The target was an aminoglycoside phosphotransferase domain-containing protein from an unclassified Paenibacillus, possibly just one domain of it: MKVDSLIGEIKRAYQINIENIELHREMIGKVYYLQNQEQKYMFKIYRNFKSDDALQTVQILDYLKANSYPAVSVVRTIENDSHIMLSSQDGSCVGMLYDYVEGAMPQVKIEAESIGNQIAELHNLMKLYPNKLINRTKVDYIDGYISNMRELHFDPEKILELKQ

The starting design was a 66-residue minibinder: SKELEDQLFDLIKLWKGVETPESKQIAINKAERLRDEVEQDPDRKSPKMKLIMDIVLNILDQLENQ

The site was largely helical. The target offered a hydrophobic patch made of Y141, I142, Y145, M149, L152, F154, I159 and L162, with M27, I28, R47, F49 and K50 alongside. The binder met this surface with its first and third helices. Every structure and binding outcome here was computed, and none was measured.

The first mutant was P21E, in the binder's second helix, where the proline made no lasting contact with the target. Predicted affinity was essentially unchanged, so the starting sequence remained the best design so far. The glutamate found no partner either, and probably sat too far away to matter.

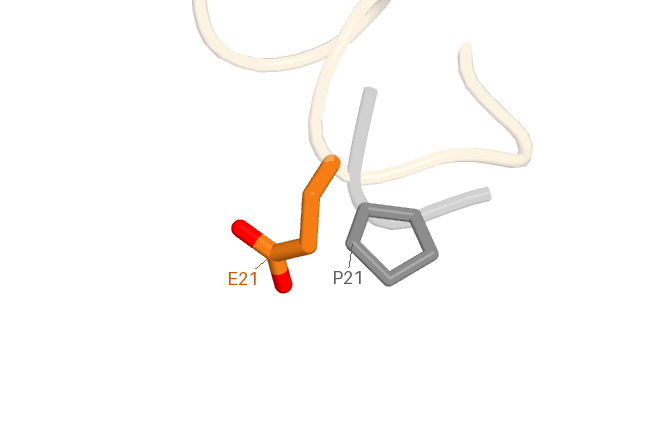
P21E, with no target residue near enough to draw; in the close-ups, old side chains are gray, new ones orange and target residues blue. Throughout, dashed lines are the polar contacts of just the one model drawn; only those that persist from model to model count as bonds in the text.

Q62I, in the third helix, replaced a glutamine that lay against the target's Y141 and hydrogen-bonded to it. The predicted effect was neutral, and the mutation was not kept. Isoleucine retained the ring contact without the hydrogen bond, suggesting that the bond was dispensable.

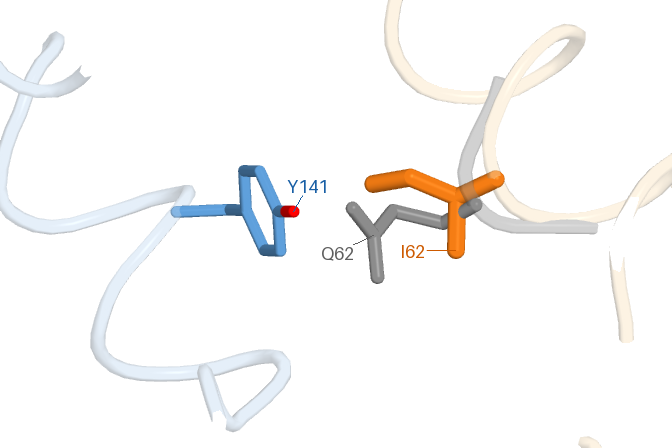
Q62I beside the target's Y141.

P47E changed a proline near the start of the third helix that rested on the target's L152. Predicted affinity held steady, and the proline stayed. Glutamate also reached L152, while the binder's M53 picked up the target's M27 and its D61 lost a salt bridge to the target's K50. The L152 contact apparently did not require a proline ring.

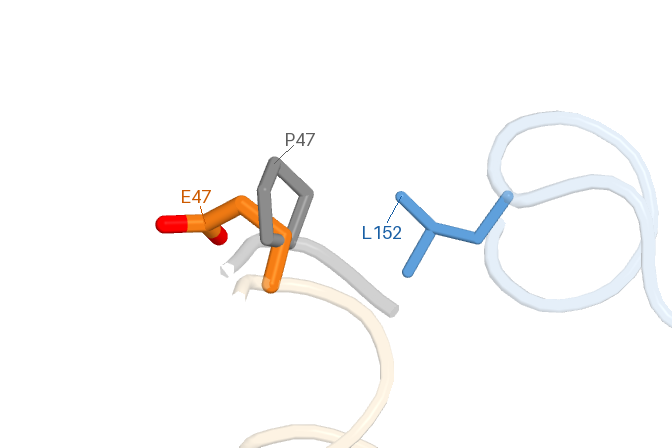
P47E next to the target's L152.

D54P, further along that helix, removed an aspartate that formed a salt bridge with the target's R47 and touched its Y145. Predicted affinity stayed about level, and the mutant was set aside. Proline only grazed the target's F49. The binder's first helix gained contacts with the target's M149, E161 and Y141, while a hydrogen bond to D155 and third-helix contacts with Y145 and M27 disappeared. Those shifts may have balanced out, although proline usually strains a helix.

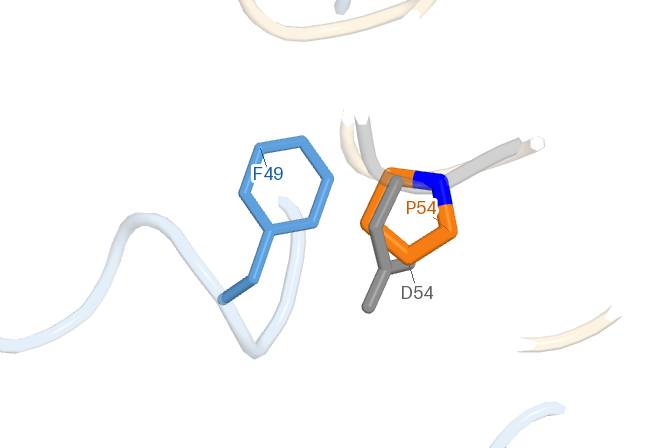
D54P near the target's F49, with the old binder superimposed on the new pose.

F9A shortened a first-helix phenylalanine nestled among the target's F154, K158, I159 and L162. Predicted affinity fell, and the mutation was dropped. The binder could no longer be placed reliably, so there were no new contacts to read. A methyl group probably left empty much of the hydrophobic space the ring had filled.

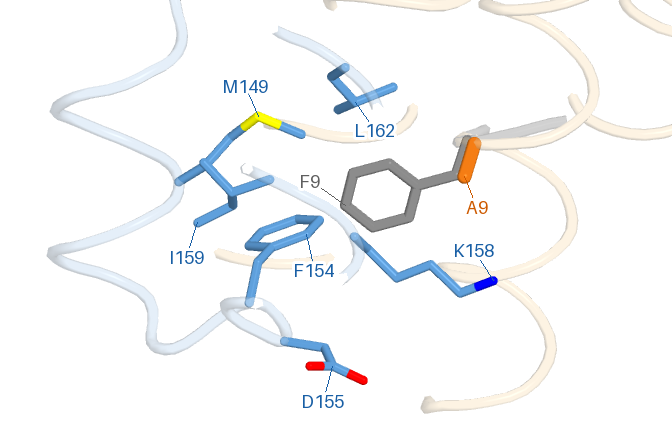
F9A among the target's M149, F154, D155, K158, I159 and L162.

E39W put a large aromatic residue in the second helix, where glutamate had just brushed the target's M27. The predicted effect was negligible, and the glutamate stayed. Tryptophan made no persistent contact, and the binder's L57 lost touch with M27. Position 39 seemed too peripheral to use the extra surface.

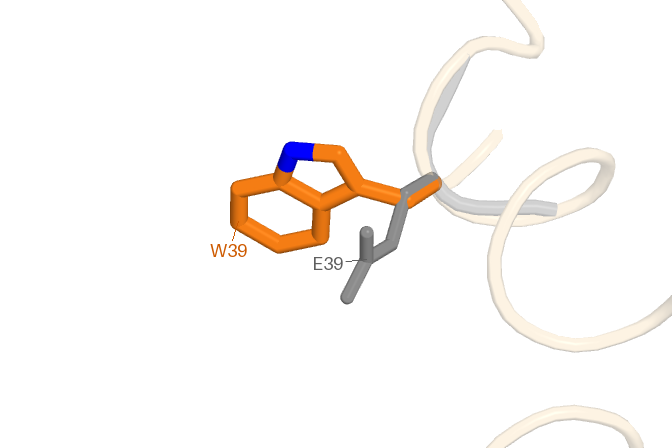
E39W, with the old binder overlaid on the new pose and no target residue within drawing range.

The next mutant combined I12Q and I55E. In the first helix, I12 lay against the target's I142 and L162; in the third, I55 lay against its Y145. Predicted affinity fell sharply, and both mutations were discarded. No dependable binding pose emerged. Burying an amide and a carboxylate against hydrophobic side chains would cost them their interactions with water, a likely explanation, though the loss could not be assigned to either alone.

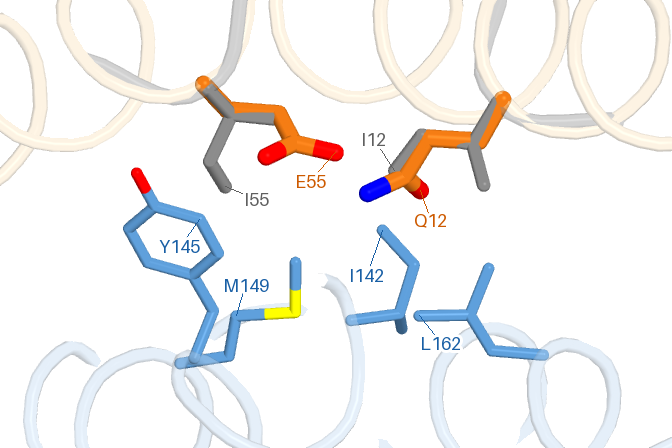
I12Q and I55E with the target's I142, Y145, M149 and L162, the mutant overlaid on the earlier pose.

N58W enlarged a third-helix asparagine that touched the target's F49 and Y141. The predicted effect was negative, so asparagine was retained. The mutant's position on the target was uncertain. Aromatic neighbours can welcome another ring, but the space here may have been too tight for an indole.

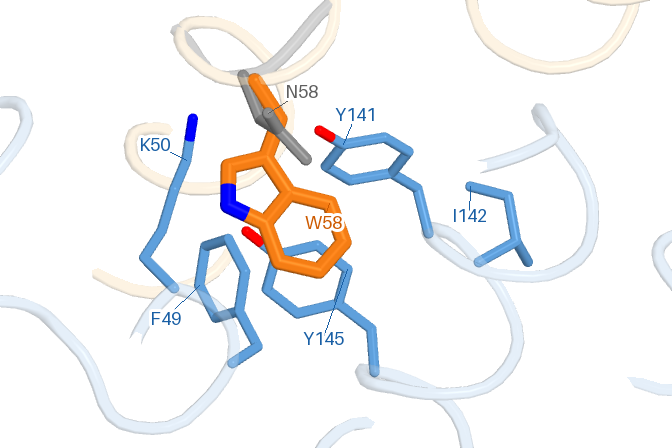
N58W among the target's F49, K50, Y141, I142 and Y145, the mutant overlaid on the earlier pose.

E39Y returned to the second-helix glutamate at the fringe of the target's M27. Predicted affinity hardly moved, and the best design so far stood. Like tryptophan, tyrosine formed no regular contact, again suggesting a position outside the working interface.

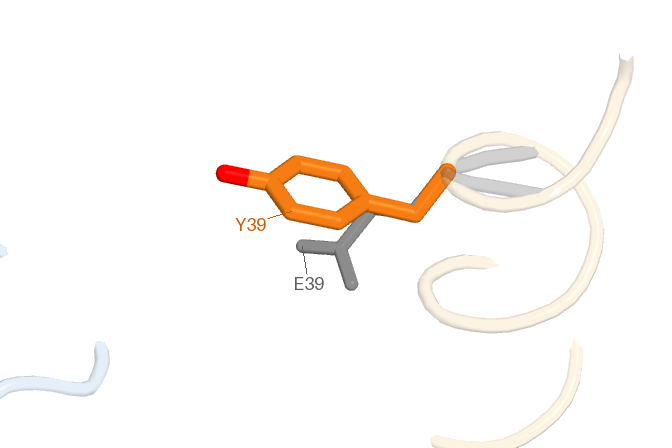
E39Y, with the old binder overlaid on the new pose and no target residue close enough to show.

L8R and I12L came together in the first helix. L8 had lightly touched the target's M149 and F154, and I12 had sat against its I142 and L162. Predicted affinity decreased, and neither mutation was kept. The complex was too uncertain to interpret. Arginine may have brought a charge too close to the hydrophobic patch, or leucine's different branching may have fitted poorly; this mutant could not separate the two.

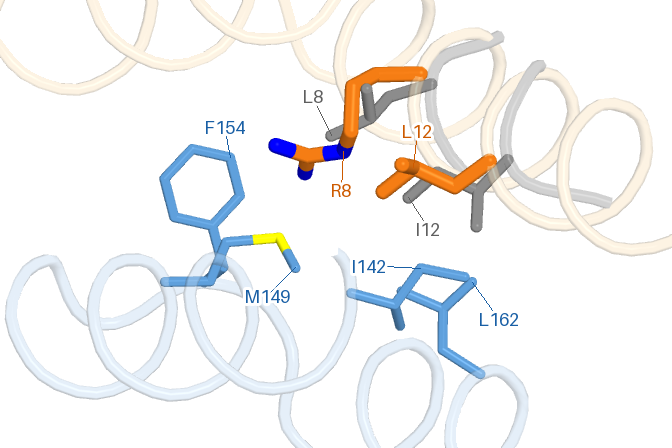
L8R and I12L facing the target's I142, M149, F154 and L162.

P47I was then paired with N58W, changing the proline on the target's L152 and the asparagine by its F49 and Y141. Predicted affinity fell, and the pair was dropped. Again the binder had no trustworthy placement. Since N58W alone had done much the same, tryptophan could account for the loss, with no sign that isoleucine rescued it.

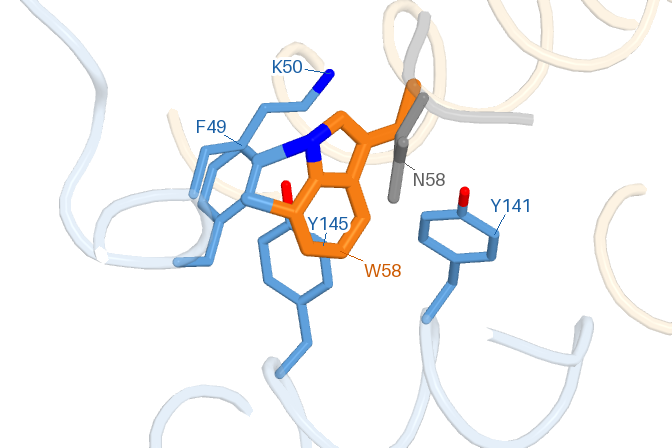
The N58W mutation of this pair, with the target's F49, K50, Y141 and Y145.

K16M replaced a first-helix lysine that hydrogen-bonded to the backbone of the target's L162. There was no appreciable change in predicted affinity, and the mutation was not adopted. Methionine, similarly long but uncharged, merely skimmed the target's K138 and V139. The lysine's hydrogen bond seemed to bring little net benefit.

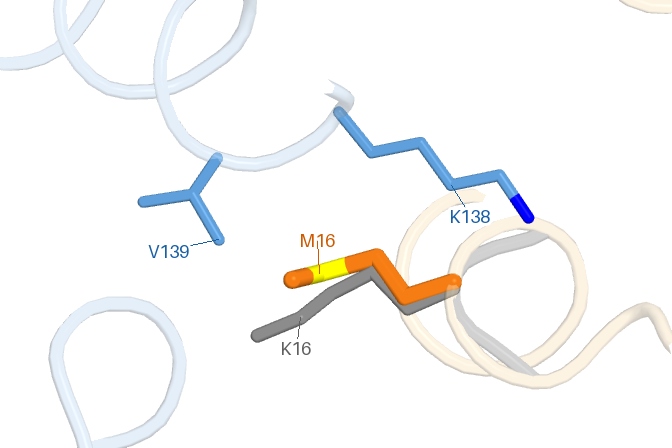
K16M near the target's K138 and V139, with the old binder superimposed on the new pose.

P47A put a small residue in place of the proline touching the target's L152. The predicted effect was neutral, leaving proline in place. Alanine maintained the contact, as glutamate had, so this spot appeared to ask for only a little nonpolar surface.

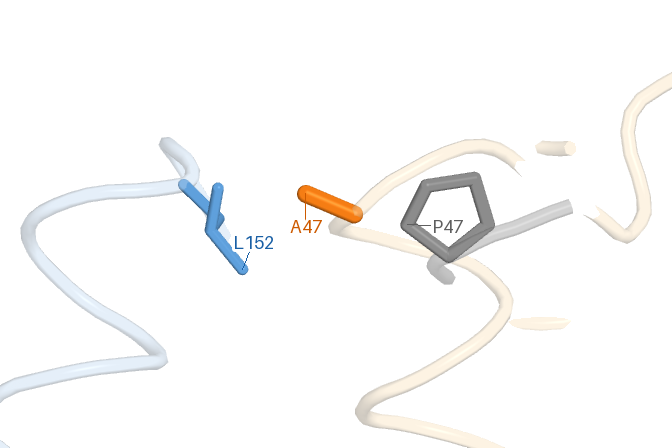
P47A beside the target's L152.

F9D put an acid where the binder's ring met the target's F154, K158, I159 and L162. Predicted affinity decreased steeply, and the mutation was rejected. No convincing pose remained. Aspartate might in principle have paired with K158, but it fared worse than alanine, probably because it both vacated the hydrophobic space and introduced a charge there.

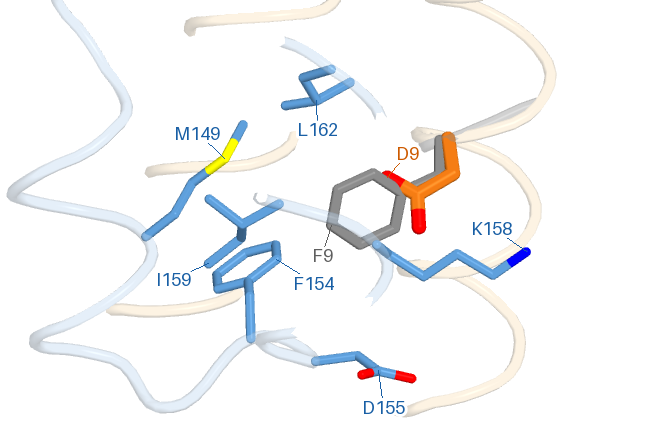
F9D amid the target's M149, F154, D155, K158, I159 and L162, the mutant overlaid on the earlier pose.

L8F enlarged the leucine that grazed the target's M149 and F154. Predicted affinity was about the same, and leucine stayed. Phenylalanine made fuller contact with both residues. The binder's W15 and N58 gained interactions with the target's Y141 as Q62 lost its own, and its K48 hydrogen-bonded to the backbone of the target's H153. There was evidently room for a ring, but the added contact brought no computed advantage.

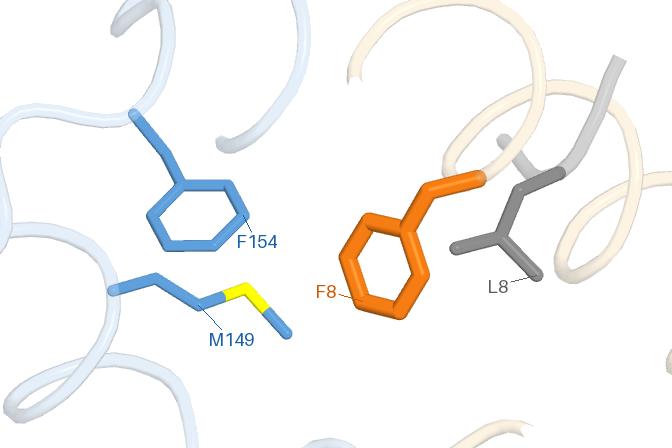
L8F against the target's M149 and F154.

K16A trimmed the lysine that bonded to the target's L162 backbone down to a methyl group. Predicted affinity rose, and this mutant became the best design so far. Alanine itself only brushed the target's K138 and I142. Nearby, however, the binder's F9 gained the target's M149, I12 gained Y145 and K13 gained L162, while E5 lost its hydrogen bond to the target's D155 and L51 lost contact with Y145. Methionine had also removed the charge, without benefit, so smaller size was the likelier reason. It may have let the first helix settle more snugly.

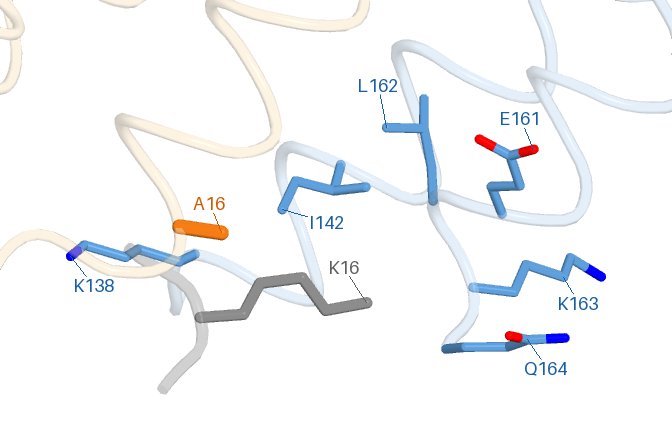
K16A with the target's K138, I142, E161, L162, K163 and Q164.

On that background came E5Y and K48L. The binder's E5, in the first helix, lay against the target's F154. Its K48, in the third, touched the target's L152 and F154 and hydrogen-bonded to the H153 backbone. The predicted effect was strongly negative, and both were discarded. The binding arrangement became unreliable. Tyrosine may have crowded F154, and leucine could not supply lysine's hydrogen bond, but their separate effects were unknown.

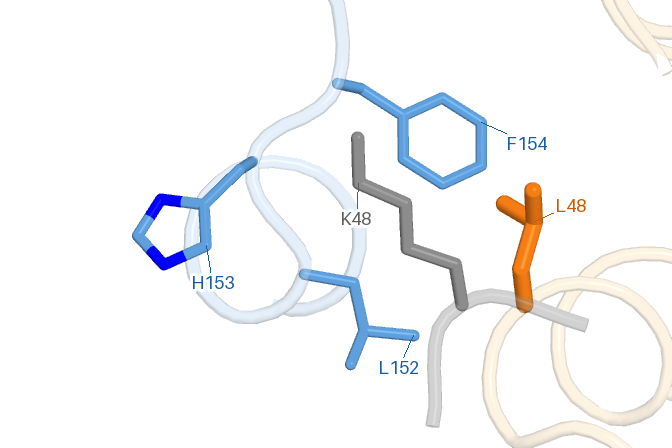
The K48L mutation of this pair, by the target's L152, H153 and F154.

L57E and D61E were made together in the third helix, also on the K16A background. There, L57 rested on the target's R47, while D61 touched its I28 and formed a salt bridge with its K50. Predicted affinity increased greatly, and both mutations were carried forward. E57 lay against I28, and E61 kept the salt bridge. The binder's L51 and D54 gained contact with the target's R47 and its P47 reached the target's Q89, while N58 lost contact with Y141. Extra negative charge may have suited this basic edge, and glutamate's longer reach and greater helix preference over aspartate may have helped. Still, E57 formed no salt bridge, so the contacts did not fully explain the gain, and neither mutation could be credited alone.

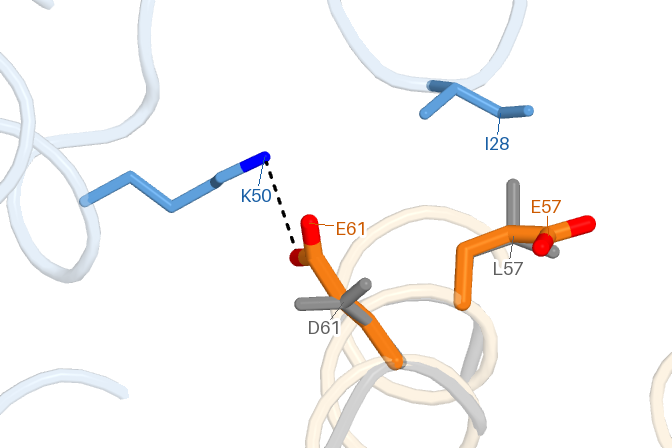
L57E and D61E with the target's I28 and K50, the old binder superimposed on the new pose.

The best design overall carried K16A, L57E and D61E. Its predicted affinity was far above that of the start, and its interface was modelled with confidence: SKELEDQLFDLIKLWAGVETPESKQIAINKAERLRDEVEQDPDRKSPKMKLIMDIVENILEQLENQ

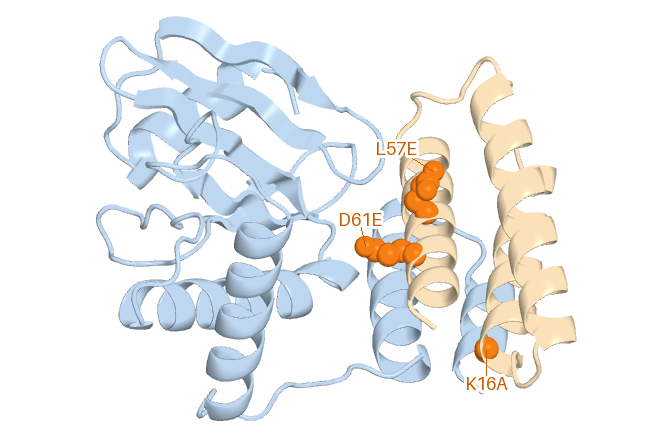
The final complex, with the target pale blue, the binder pale orange and the side chains that differ from the start as orange spheres.

What the predictions favored against this target was a close-fitting hydrophobic centre with polar residues around it. The clearest need was a large nonpolar side chain at binder position 9, where phenylalanine met the target's M149, F154, K158, I159 and L162. The binder's I12 and I55 extended that centre over the target's I142, Y145 and F49, though they were only tested in double mutants. Its W15, L51 and I52 also covered the patch but were never varied.

At the edges, the predictions favored a small residue at binder position 16 and glutamates together at 57 and 61, toward the target's I28 and K50. They supported keeping the binder's E5 and K48 beside the target's F154, and a modest side chain such as asparagine at 58. Positions 21, 39, 47, 54 and 62 tolerated the single mutations tried, without gain. The changes they argued against were shrinking or charging position 9, putting polar groups into the hydrophobic centre, and placing tryptophan at 58.